User: The target is a CheW-like domain-containing protein.

Target sequence: MATAINSTSFNGETLEIIAFRLHDQEFCVKTTTIREIRGWAPSTPIPHAPADVIGVMNLRGSVIPIIDLAYKLGMKSTVANERSAIVVAEVHNMVIGMLVDRVSDILTIPSSQVQPVPEISASFDKSFSEGIIANEHGMICFLNLAKMFKGSEIEEMAA

Starting minibinder: RRLSPEEVEEERRAQIRLDLALYKDYERNGPVLSEAARRMIDELLPPGFEVTRTFPVDGDRYSGVVIRKDRETGEYVVERYERQ

In silico complex, binder last:
């Protein structure tokens, strides 16, 4: 059943996104913010870190914070395993690693496919969402990383 | 030699596509690179960039492979990484 949506975004533009899983839900972000993807490896814990910061990791000489993305979204923490991954993103000119349960794929979609998040929802914090994308595999929640992290917050996490 | 903004973006895109391909190759084939993965590294990895694939070895130990293309020679350098 289609929900009526403002169609003014119907202009032929496309989005390139990377899809990943947090528990039983699919999420995505724009690939333009992503630096690299790595398989899971344990990070070094930080005493007194914010609850969503698992630790830090050395990536080619740079120390970056590793974020439990599910926890940040108000979901149950990710329990890392061999399928888990670190998605490395640049947000507000700072680099962070996001722990996800699994990386799915890179997709190119029409921007018009992004629709508002339904009011009746889901086990995650919607304030960080730009919308949802429905496809043949289900629904994907499109996240806005810049809304999820403030620049000063990221600097504190890396300290 | 300076890269244009378009060239920088293209290299970033290539990096994440290669990372994803190697992540999926590990899921399918384990720690040994498949022939398909080797061809993708050869085609997609820009000089001076690297890709890392990590896999569990034993308990909390992880091992990985860092693959980079030497900027001067164009040869691949494969280094093994182990976290203790």

Reply: All structures and outcomes here are predicted by a model, and none has been tested experimentally.

User: What does the binder replacement Lys24Arg do?

Reply: It is predicted to be neutral, so the starting design remains the baseline. From the binder's first helix, lysine and arginine both hydrogen-bond to the backbone of target Ser104, suggesting that either long, positive side chain serves.

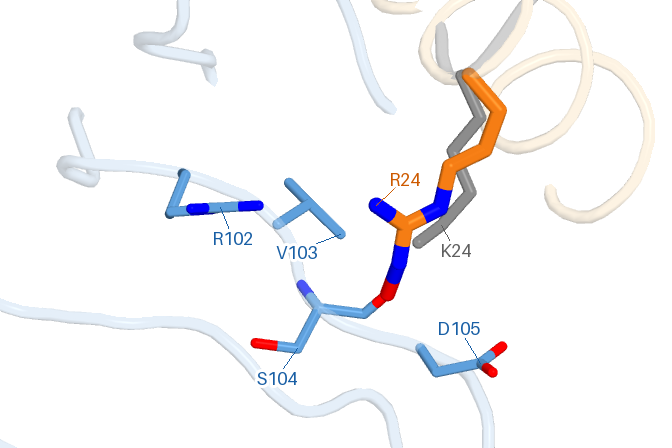
Lys24Arg near target Ser104 and Asp105, with the old side chain gray, the new one orange and target residues blue. Dashes in these pictures mark polar contacts in a single prediction; the text follows the consensus of the predictions, so the two can differ.

User: What about Leu20Asn, in the same helix?

Reply: This variant is predicted to bind worse, and leucine stays. Leu20 rests against target Val103, Asp105 and Ile106, whereas with asparagine the binder cannot be placed reliably. A polar amide is probably a poor match for this largely hydrophobic patch.

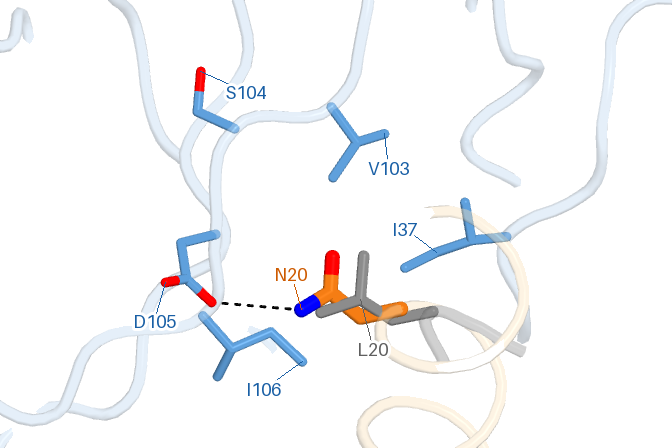
Leu20Asn beside target Val103, Asp105 and Ile106.

User: And Glu50Gln, in the first strand?

Reply: Predicted binding is unchanged, and the replacement is not kept. Glutamate has no stable target contact in this baseline, and glutamine only grazes target Arg60, so the charge appears to matter little at this stage.

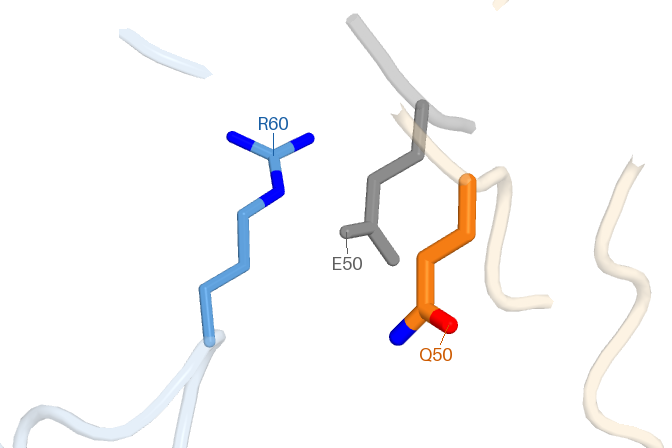
Glu50Gln beside target Arg60.

User: How does Tyr23Asp fare?

Reply: Computed binding goes down, so tyrosine stays. From the first helix, Tyr23 lies against target Arg83, Ala85 and Val103 and hydrogen-bonds to the backbones of Arg83 and Val103. With aspartate, the binding arrangement becomes uncertain. The short, charged side chain probably cannot fill the ring's space or reach those backbone groups.

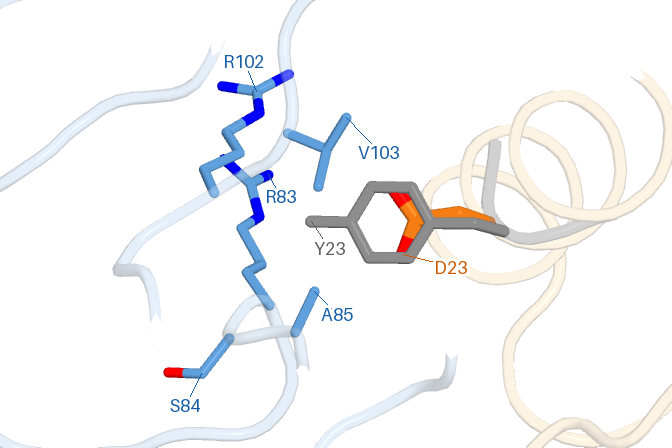
Tyr23Asp among target Arg83, Ala85 and Val103.

User: What happens with Thr52Glu?

Reply: It is predicted to be beneficial, and this variant becomes the baseline. Threonine, on the first strand, hardly reaches target Arg38, while the longer, negative glutamate forms a salt bridge with it. Binder Thr54 also gains a hydrogen bond to the backbone of target Gly39, so the charge pair may help seat the strand.

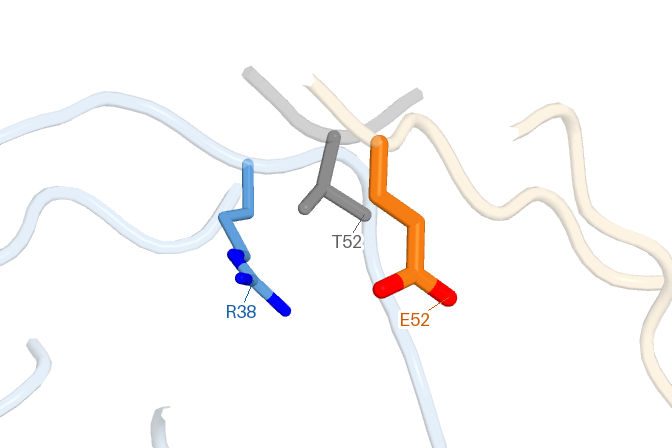
Thr52Glu beside target Arg38.

User: What does Leu20Arg do on that baseline?

Reply: Predicted binding is greatly reduced, and leucine is retained. Its packing against target Val103, Asp105 and Ile106 gives way to a complex that cannot be modelled with confidence. Together with the asparagine result, this suggests that the site needs a nonpolar side chain.

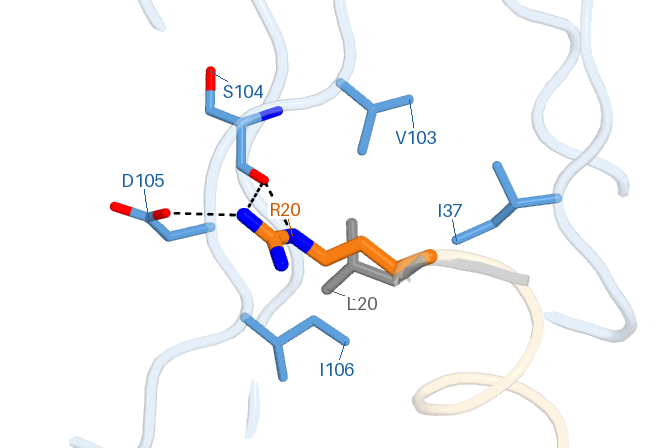
Leu20Arg beside target Val103, Asp105 and Ile106.

User: How about Gln15His?

Reply: Computed binding stays about the same, as does the baseline's sequence, which keeps glutamine. Gln15, in the first helix, only brushes target Arg35, and histidine makes no lasting contact, so there seems little to lose here.

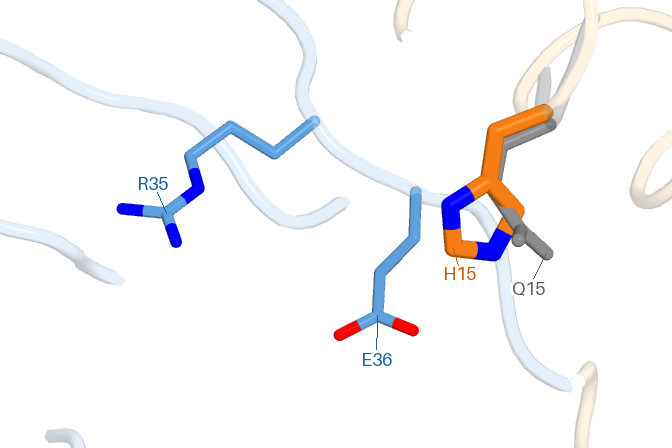
Gln15His near target Arg35 and Glu36.

User: And Phe49Asn?

Reply: The variant is predicted to bind better and becomes the baseline. Neither residue at this first-strand position makes a stable target contact. Elsewhere, binder Ile16 regains packing against target Thr31 and Ile106, and binder Asp19 against target Glu36, as in the starting design. The effect may be indirect, but the contacts do not show how it arises.

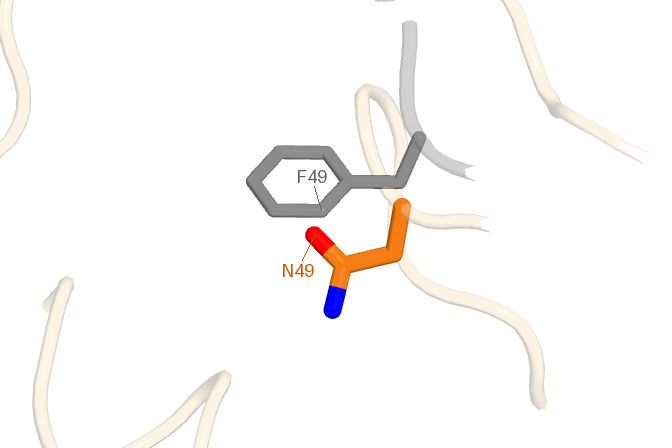
Phe49Asn with the old binder overlaid on the new pose, and no target residue close enough to draw.

User: What is the effect of Arg17His?

Reply: It is predicted to be neutral and is not carried forward. In the first helix, arginine forms a salt bridge with target Glu16. Histidine instead hydrogen-bonds to that residue and leans on target Ile106, which may make up for the lost charge pair.

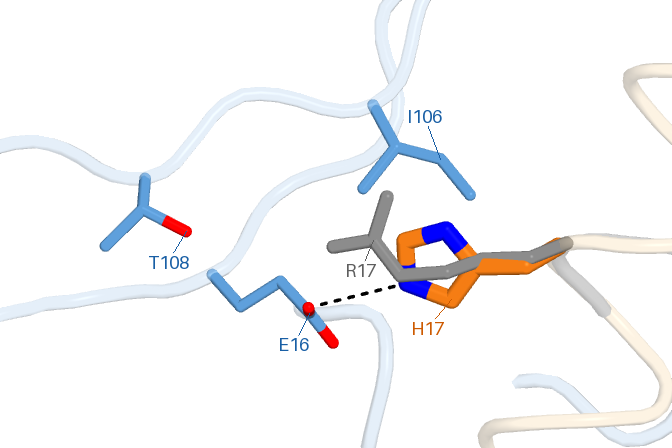
Arg17His near target Glu16 and Ile106.

User: What about Tyr62Met, in the second strand?

Reply: Predicted binding is essentially unchanged, so tyrosine stays. Its ring sits against target Ala41 and Pro42, while methionine touches target Trp40 and Pro42. Either bulky side chain seems able to cover this nonpolar loop surface.

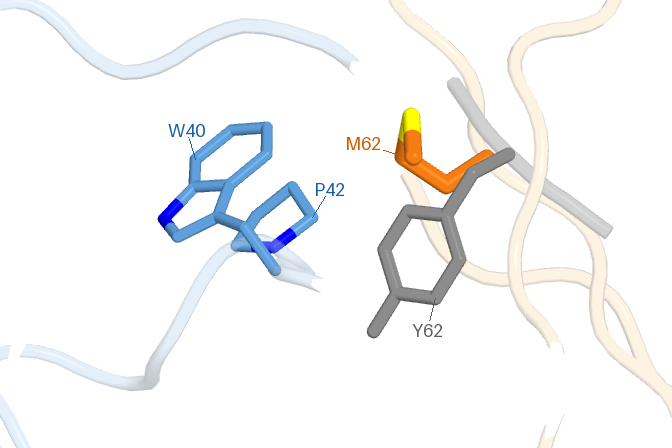
Tyr62Met near target Trp40 and Pro42, with the old binder overlaid on the new pose.

User: How does Ser63Ala, next to it, fare?

Reply: Computed binding goes up sharply, making this variant the baseline. Neither serine nor alanine steadily contacts the target, though binder Tyr26 gains a hydrogen bond to target Glu82. The less polar alanine might settle the binder's own fold, but the contacts alone do not explain so large a gain.

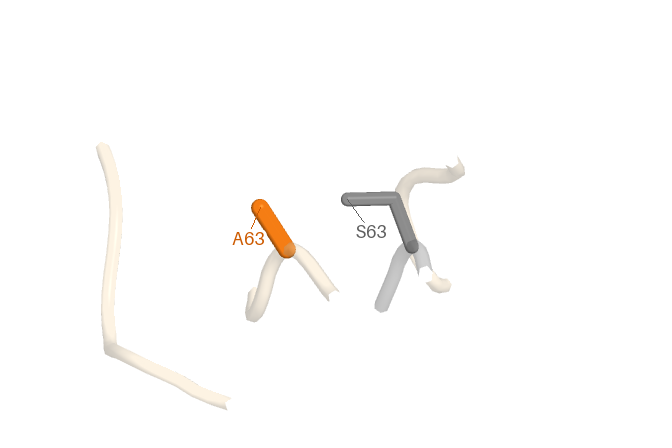
Ser63Ala, with no target residue close enough to draw.

User: What happens with Glu52Asp?

Reply: It is predicted to be strongly deleterious, and glutamate stays. Aspartate still touches target Arg38 and forms the salt bridge. However, binder Glu50 loses the bridge it makes to Arg38 in this baseline, and the binder's own Arg83 comes near that like charge. Hydrogen bonds from binder Tyr26 to target Glu82 and from binder Thr54 to target Gly39 also disappear. Holding the bridge with a side chain one carbon shorter may pull the surrounding interface out of position.

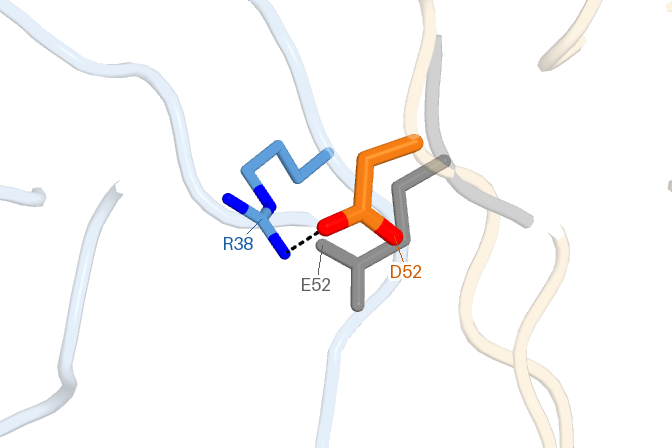
Glu52Asp beside target Arg38.

User: And Asp19Ala?

Reply: This variant is predicted to bind far worse and is dropped. From the first helix, Asp19 lies against target Glu36 and Ile37 and hydrogen-bonds to the Ile37 backbone. Alanine keeps only the packing with Ile37. Binder Tyr23 gains contact with target Arg83, but binder Ile16 loses target Thr31 and Ile106, and binder Tyr26 loses its hydrogen bond. The carboxylate's bond to the backbone probably helps align the whole helix.

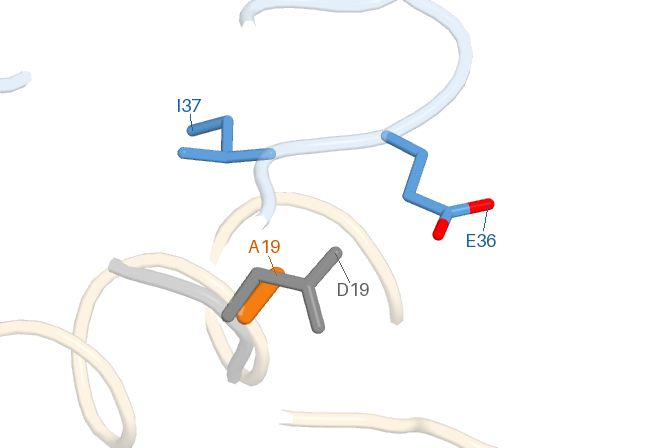
Asp19Ala beside target Glu36 and Ile37.

User: What does Tyr26Ala do?

Reply: Predicted binding is reduced, so the baseline keeps tyrosine. Alanine at this first-helix position loses the hydrogen bond to target Glu82 and finds no other partner. Although binder Tyr23 gains contact with target Arg83, binder Thr54 loses its hold on target Trp40 and Ala41. Tyrosine's reach may help steady the binder's orientation.

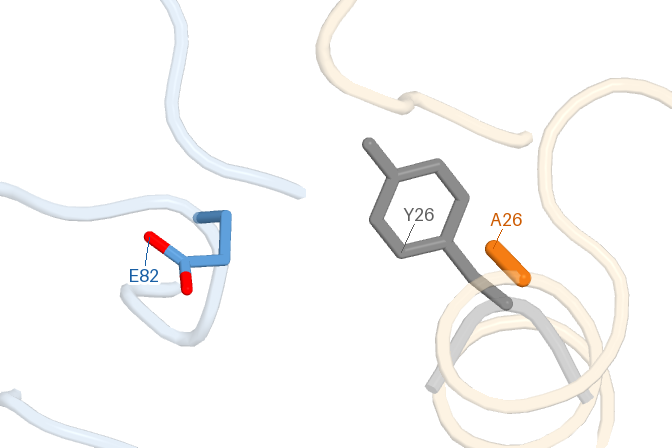
Tyr26Ala near target Glu82.

User: How about Arg12Asn?

Reply: Computed binding holds level, and the baseline stands. In the first helix, Arg12 hydrogen-bonds to the backbones of target Thr31 and Ile34 and rests against target Thr32 and Arg35. Asparagine only skims Ile34 and Arg35, and binder Ile16 loses contact with Arg35. Removing the repulsion between the two arginines may offset these losses.

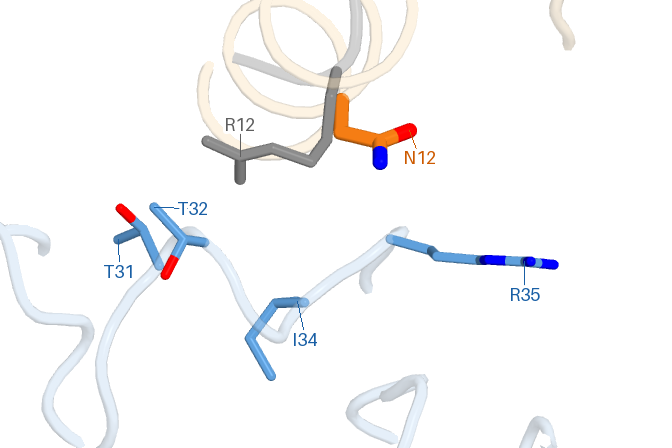
Arg12Asn near target Thr31, Thr32, Ile34 and Arg35.

User: Which design is best overall?

Reply: The one carrying Phe49Asn, Thr52Glu and Ser63Ala. It is predicted to bind far better than the start, with a confidently modelled interface.

Its sequence is: RRLSPEEVEEERRAQIRLDLALYKDYERNGPVLSEAARRMIDELLPPGNEVERTFPVDGDRYAGVVIRKDRETGEYVVERYERQ

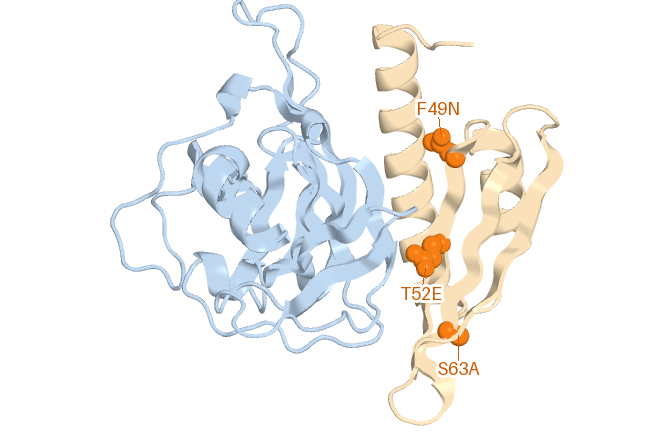
The final complex, with the target pale blue, the binder pale orange and side chains that differ from the start as orange spheres.

User: What does this target want from a binder?

Reply: Along the binder's first helix, the predictions favor a hydrophobic Leu20 against target Val103 and Ile106, an Asp19 that bonds to the backbone of target Ile37, and tyrosines at 23 and 26 that reach the target's Glu82 to Ala85 stretch. Binder Ile16 adds nonpolar packing, though no variant tests it.

On the strands, they favor a negative side chain with glutamate's length at 52, facing target Arg38, along with Asn49 and Ala63, which seem to act indirectly. Binder positions 12, 15, 17, 24, 50 and 62 each tolerate the one replacement tried.

The predictions argue against polar or charged residues at 20, against aspartate at 23 or alanine at 19 or 26, and against shortening Glu52, even when its salt bridge survives.